Nanobody substitutions against an HTH crp-type domain

The nanobody covers a largely helical surface on an HTH crp-type domain-containing protein from Lactobacillaceae, where nonpolar side chains lie among polar and charged ones. All structures and binding outcomes here are predictions, with no experimental measurements behind them.

Target: MHSALQQIGLFLLYCAHEHIPITREKITYEVDTSYRNINRVLKKLADINVIQINRSIIKITDFQTLQQIVETED

Starting nanobody: QWQLVESGGGLVQAGGSLRLSCTASGFTVSRKIMGWYRQTAGNEREWVAFINLEGFTNYADSVKGRFTISRDNAKNTVYLQMNSLKPEDTAVYYCATGRPAVSDDGSWGQGTPVTVSS

The two are predicted to dock like this:
Amino acid sequence: MHSALQQIGLFLLYCAHEHIPITREKITYEVDTSYRNINRVLKKLADINVIQINRSIIKITDFQTLQQIVETED
Amino acid sequence: QWQLVESGGGLVQAGGSLRLSCTASGFTVSRKIMGWYRQTAGNEREWVAFINLEGFTNYADSVKGRFTISRDNAKNTVYLQMNSLKPEDTAVYYCATGRPAVSDDGSWGQGTPVTVSS
């Protein structure tokens, strides 16, 4: 079972691989965790410059570090 | 069970330098993303820098060019070299593994206080 971080991170990486634009709405629909957890995880990733959030649009700015974060055991 | 112990903080005049150390026991620092954070009274912890598994580093804009994070695997220790210190850098500094995106749980150490006087 994946943590909220792993579920969100895997979804972001999937979207990047498939060239699917990443929106907050799409994450909320596709990832089975609370809205509060989604917002908390996204804020933390943005705070350390791994992603960039512009309104509802999300871009991955440090792909390698995101992969490492997702692969780290909790 | 693992621990992180911060040290090297103190009182320094603006423009001065300090080197903080974070020594880990119970895990290997090179196998985790390692970071430095800081906190002033009444505020949330603020990310300062990280070093990833590959050794790439990143910094908050407020410290870029002045602070350098590094790792000594033989000593299982992460450092933060702080140069050109400003009064705004006054805070308690903490090291942590790369859990900043997951939770704010109780894995923080005591921290090491840094005071920069003008």

Numbering is sequential along each chain and follows no antibody scheme. Each variant is made from the baseline, the best design so far, and compared with it.

Problem. Consider L53→V in CDR2 with D104→G in CDR3. L53 rests against target Q68 and hydrogen-bonds to it through the backbone, while D104 forms a salt bridge with target K44. Does the pair raise, lower or preserve predicted binding?

Solution. It lowers it, and the starting design remains the baseline. No reliable binding arrangement emerges. A shorter side chain at 53 or a more flexible CDR3 could be responsible, but their effects cannot be separated.

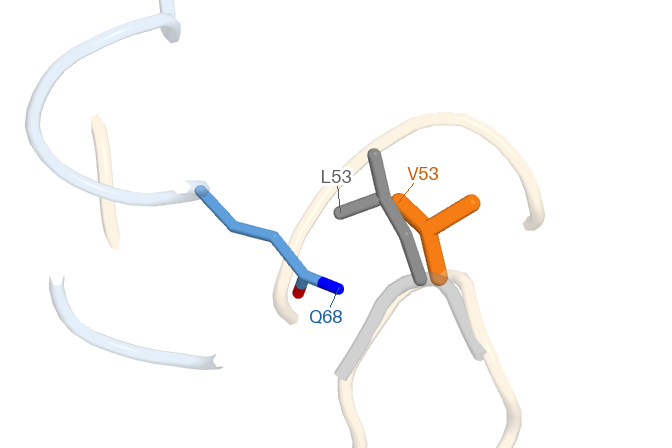
L53→V overlaid on the baseline pose near target Q68, with the old side chain gray, the new one orange and target residues blue. Dashes in these pictures mark polar contacts in a single prediction; the discussion ignores those that don't recur across predictions.

Problem. In CDR2, N52 hydrogen-bonds to target Q64 and T65 and touches Q68. In CDR3, A101 touches target L5. Is N52→L with A101→Q worth pursuing for binding?

Solution. No, it is predicted to bind worse, and its placement is uncertain. Leucine cannot make asparagine's side-chain hydrogen bonds, which is a plausible cause, although the larger glutamine may also contribute.

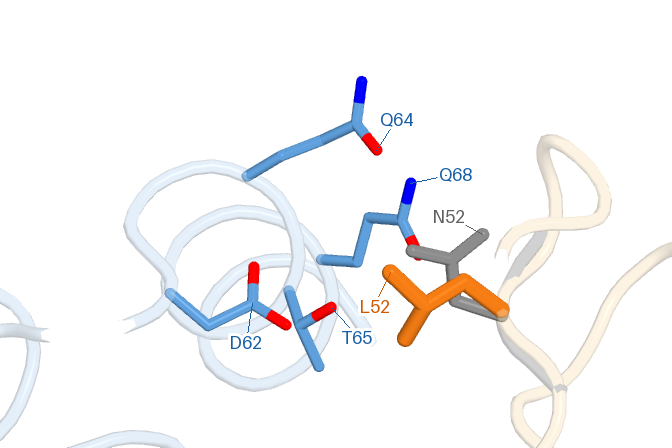
N52→L overlaid on the baseline pose, with target D62, Q64, T65 and Q68.

Problem. R99 in CDR3 has no consistent contact with the target. If you tried R99→V, what outcome would you anticipate?

Solution. An improvement is predicted, and V99 joins the baseline. Valine nestles against target K44, I48 and I69, while framework W47 gains a contact with target N49. A compact nonpolar group probably suits the two isoleucines better than a long, charged one, especially beside a lysine.

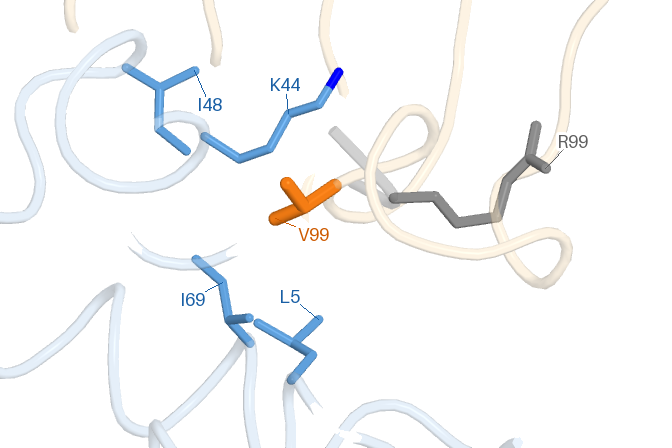
R99→V with target L5, K44, I48 and I69.

Problem. Binder N52 hydrogen-bonds to target Q64 and T65, whereas D105 in CDR3 has no regular partner on the target. Rate N52→Q with D105→Y as positive, negative or null for affinity.

Solution. Strongly negative in the prediction, with no dependable pose. Glutamine keeps the amide but carries it one carbon farther out, which may spoil the hydrogen-bond geometry. A contribution from the tyrosine cannot be excluded.

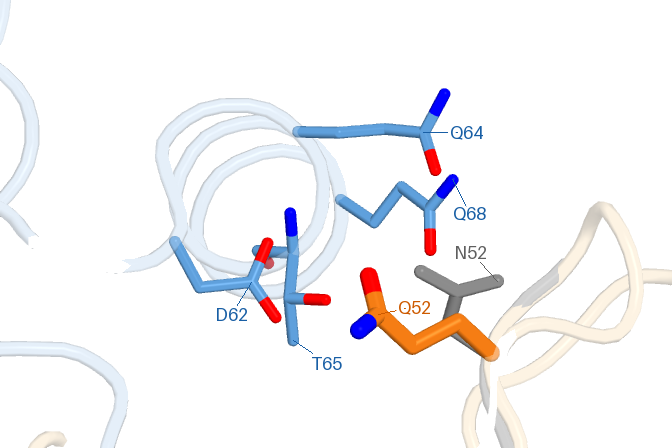
N52→Q overlaid on the baseline pose, with target D62, Q64, T65 and Q68.

Problem. In CDR2, E54 lies against target Q64, which F56 only grazes. Is the version with E54→N and F56→K a better binder than the baseline?

Solution. Yes, it is predicted to be better, and both substitutions are kept. N54 hydrogen-bonds to target Q64 and Q68, and K56 forms a salt bridge with target D62. Both seem suited to this polar patch, and removing a negative charge near D62 may help, but the pair must share the credit.

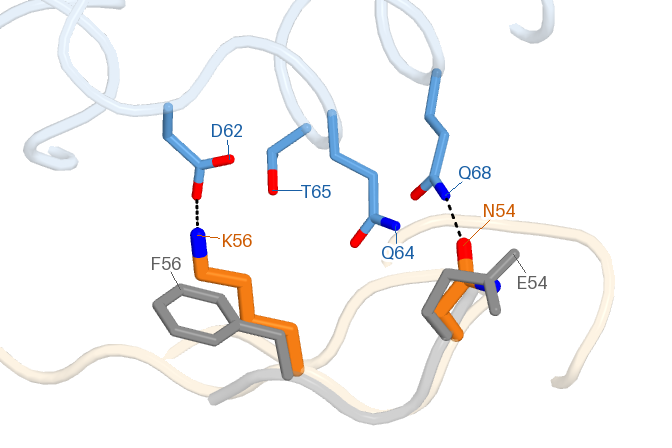
E54→N and F56→K with target D62, Q64, T65 and Q68.

Problem. I33 in CDR1 sits against target Q68 and I69. Does I33→Q weaken or strengthen the association?

Solution. It greatly weakens the modelled association, so I33 stays. The variant cannot be placed with confidence. A polar amide is probably a poor replacement for the branched hydrocarbon that covers target I69.

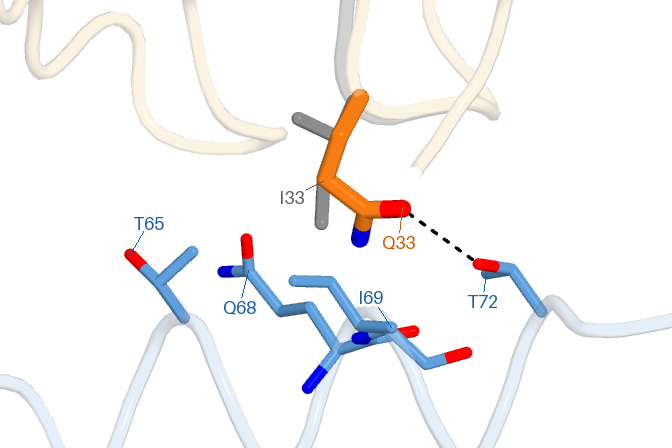
I33→Q with target T65, Q68, I69 and T72.

Problem. Consider G98→I in CDR3, where glycine makes no lasting contact with the target. Does it raise, lower or preserve binding?

Solution. It raises predicted binding by a large margin, and I98 is carried forward. The isoleucine only brushes target I48, which hardly explains the gain. Elsewhere, binder N58 gains a hydrogen bond to target N49, and binder V99 reaches target T72. Replacing a flexible glycine may steady CDR3 and adjust how the nanobody sits.

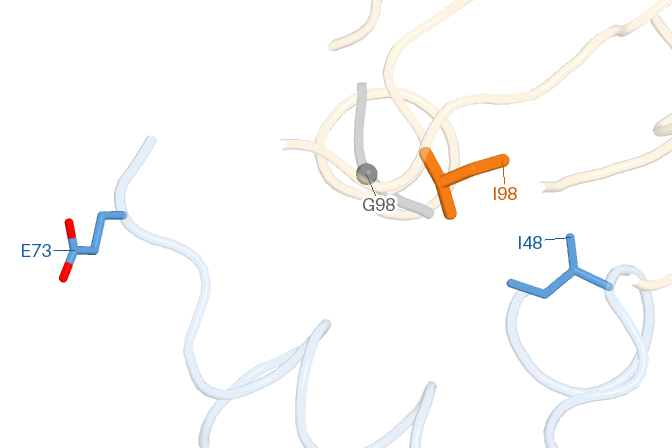
G98→I with target I48 and E73.

Problem. Binder N52 hydrogen-bonds to target Q64 and T65, and binder K56 pairs with target D62. Is the variant with N52→L and K56→L worth pursuing?

Solution. No, its computed binding is far worse, and no trustworthy pose results. Two leucines can supply neither the hydrogen bonds nor the salt bridge, which likely leaves CDR2 mismatched with the polar patch. This variant alone cannot show which loss matters more.

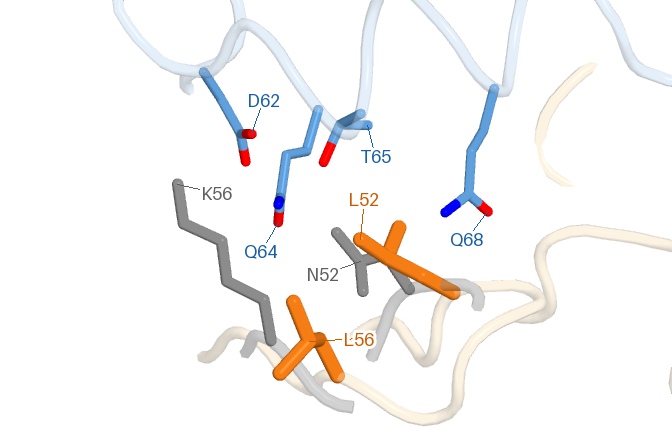
N52→L and K56→L with target D62, Q64, T65 and Q68.

Problem. F50 in CDR2 contacts target I48, V50 and T65, and binder D104 now forms salt bridges with target R40 and K44. What would you anticipate from F50→W with D104→A?

Solution. Essentially no change in predicted binding, so neither is adopted. W50 still contacts target I48 and T65 and adds a hydrogen bond to the I48 backbone. A104 touches target R40 but has no salt bridges. Binder V102 gains target L45 and binder S103 gains target L5 and R40, while binder K56 loses its packing against target D62. Gains and losses may cancel.

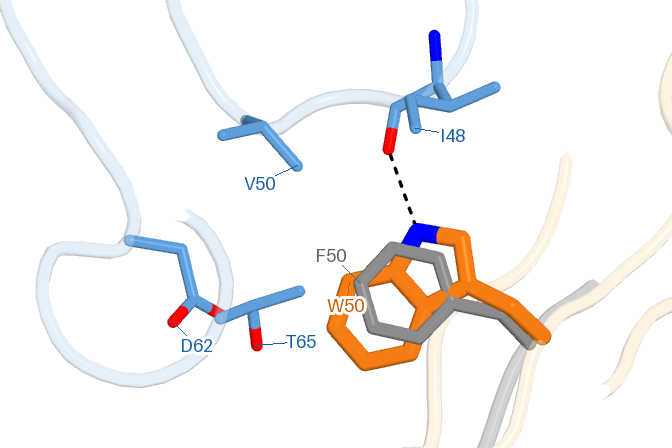
F50→W with target I48, V50, D62 and T65.

Problem. Binder K56 lies against target D62 and forms a salt bridge with it. Rate the reversion K56→F as positive, negative or null for affinity.

Solution. Null, according to the prediction, and K56 stays. Phenylalanine leans on target Q64 instead. The salt bridge therefore looks replaceable, suggesting that E54→N may have mattered more in the earlier pair.

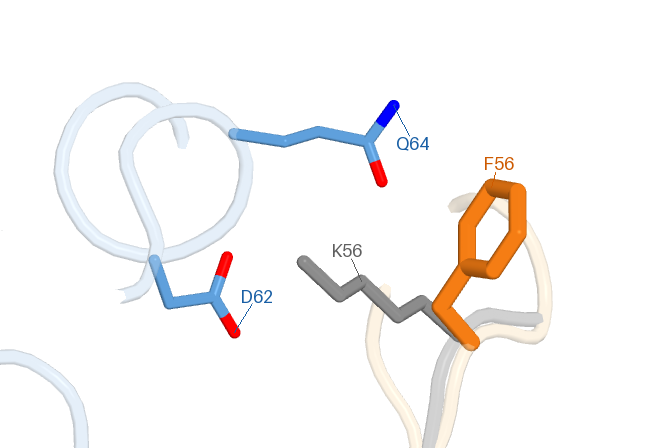
K56→F with target D62 and Q64.

Problem. N58 in CDR2 hydrogen-bonds to target N49. Is the N58→L version a better binder than the baseline?

Solution. No, it is expected to be a far poorer one. Leucine touches target N49 and D62 but cannot make the hydrogen bond. It is close to asparagine in size, so the likely problem is a nonpolar group covering polar partners without satisfying them.

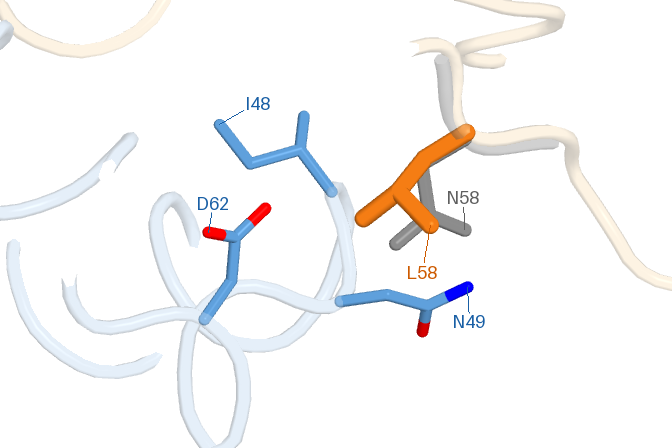
N58→L with target I48, N49 and D62.

Problem. Binder N52 hydrogen-bonds to target Q64 and T65 while resting on Q68. Does N52→L alone weaken or strengthen the association?

Solution. It sharply weakens the predicted association and leaves the pose unresolved. This substitution is thus harmful without either of its earlier companions, probably because those hydrogen bonds anchor CDR2 to the target helix.

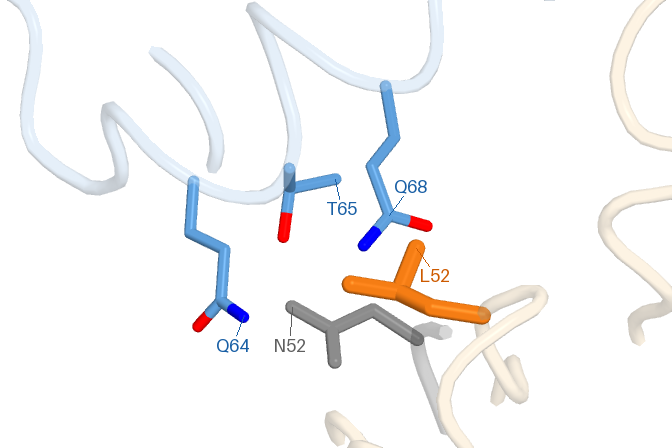
N52→L with target Q64, T65 and Q68.

Problem. Consider V99→T with V102→L in CDR3. V99 now touches target I69 and T72, and V102 touches target L5, K44 and I48. Does the pair raise, lower or preserve binding?

Solution. It preserves predicted binding, and the baseline keeps both valines. T99 only skims target L5, I69 and T72, while L102 retains valine's partners and adds I69. The longer leucine may offset looser contact at 99, or both changes may simply be tolerated.

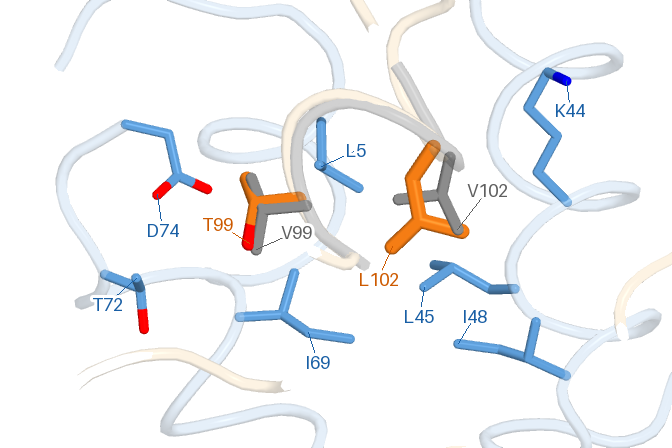
V99→T and V102→L with target L5, K44, I48, I69 and T72.

Problem. The amide of binder N52 hydrogen-bonds to target Q64 and T65. Is N52→D worth pursuing for binding?

Solution. No, modelled binding is far worse. D52 touches and hydrogen-bonds to target Q68, but the bonds to Q64 and T65 are gone. Binder N54 also loses target Q64, and binder F50 loses target V50. Aspartate has asparagine's shape but is charged and lacks its hydrogen-bond donor. Alongside the leucine and glutamine variants, this suggests a need for a neutral amide of just this length.

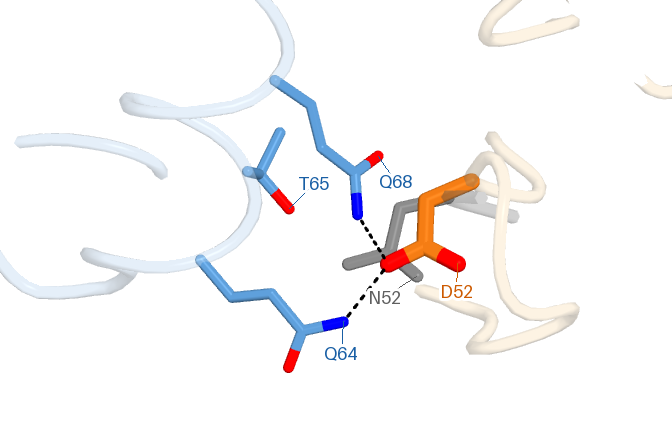
N52→D with target Q64, T65 and Q68.

Problem. P100 in CDR3 now rests against target D74. If you tried P100→Y, what outcome would you anticipate?

Solution. Essentially no change is predicted, and P100 stays. Tyrosine contacts the same residue. D74 ends the target chain shown, where there is plausibly room for quite different side chains.

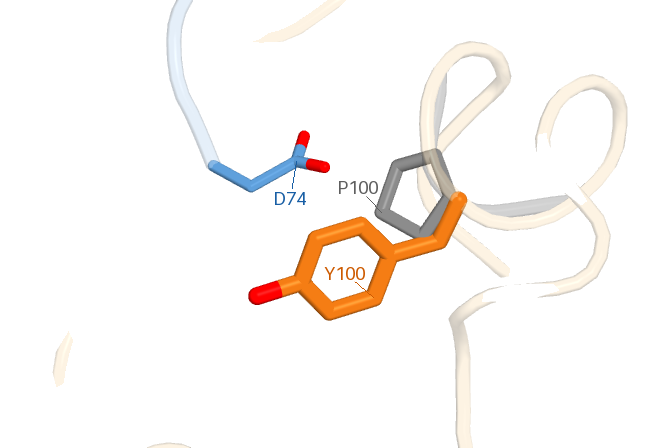
P100→Y with target D74.

Problem. Binder L53 holds target Q68 through packing and a backbone hydrogen bond, and binder D104 pairs with target R40 and K44. Rate L53→D with D104→P as positive, negative or null for affinity.

Solution. Strongly negative, as computed, with no convincing bound arrangement. Aspartate puts a charge where leucine provided packing, while proline removes a charge and restricts the backbone. Either or both could be responsible.

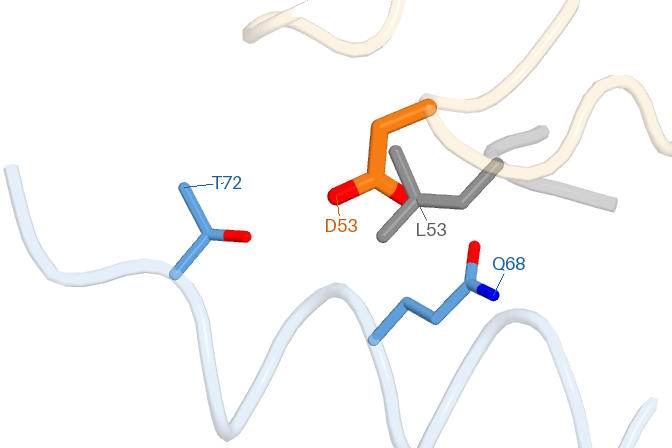
L53→D with target Q68 and T72.

Problem. Binder D104 forms salt bridges with target R40 and K44. Is the version with only D104→P a better binder than the baseline?

Solution. No, it is predicted to be poorer. P104 touches target R40 without the salt bridges, and the backbone of binder A101 gains a hydrogen bond to target K44. Because alanine at 104 is tolerated alongside F50→W, backbone restriction may matter as well as lost charge. The decline is smaller than with L53→D included, suggesting that substitution has its own cost.

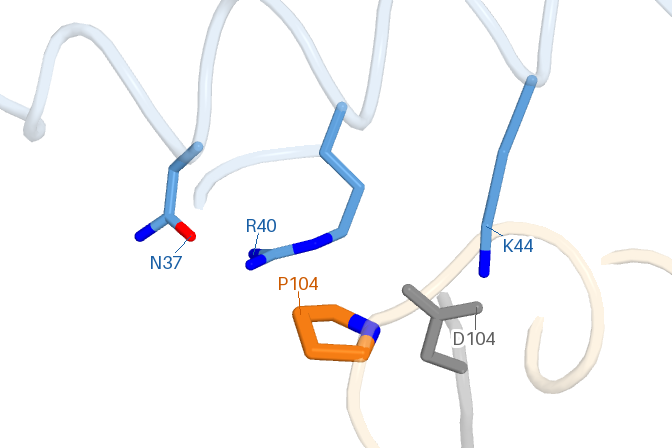
D104→P with target N37, R40 and K44.

The best design overall carries E54→N, F56→K, G98→I and R99→V. It has a confidently modelled interface and is predicted to bind far better than the start.

Final nanobody: QWQLVESGGGLVQAGGSLRLSCTASGFTVSRKIMGWYRQTAGNEREWVAFINLNGKTNYADSVKGRFTISRDNAKNTVYLQMNSLKPEDTAVYYCATIVPAVSDDGSWGQGTPVTVSS

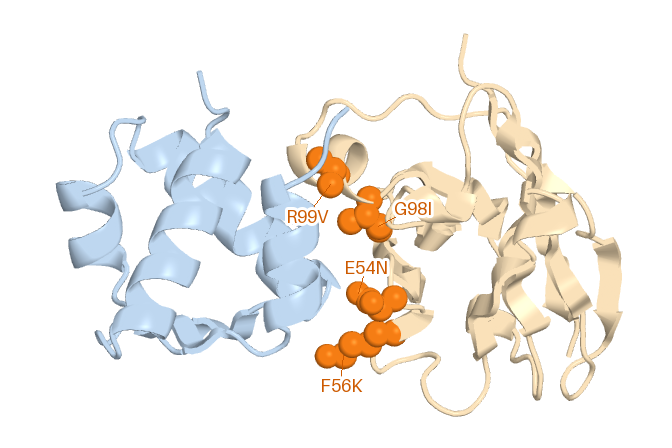
The final complex, with the target pale blue, the binder pale orange and side chains that differ from the start as orange spheres.

Against this target, the predictions favor short, neutral amides in CDR2: N52 for target Q64 and T65, N58 for target N49 and, less certainly, N54 for target Q64 and Q68. They also favor branched nonpolar side chains at binder positions 33, 98 and 99, around target I48 and I69, with I98 probably acting through loop shape. Binder W47, F50, L53 and V102 supply further packing, and D104 complements target R40 and K44, though its charge may be replaceable.

Binder position 56 accepts lysine or phenylalanine, and position 100 accepts proline or tyrosine. The predictions argue against replacing N52, and against glutamine at 33, leucine at 58, glycine at 98, arginine at 99, proline at 104 and probably aspartate at 53.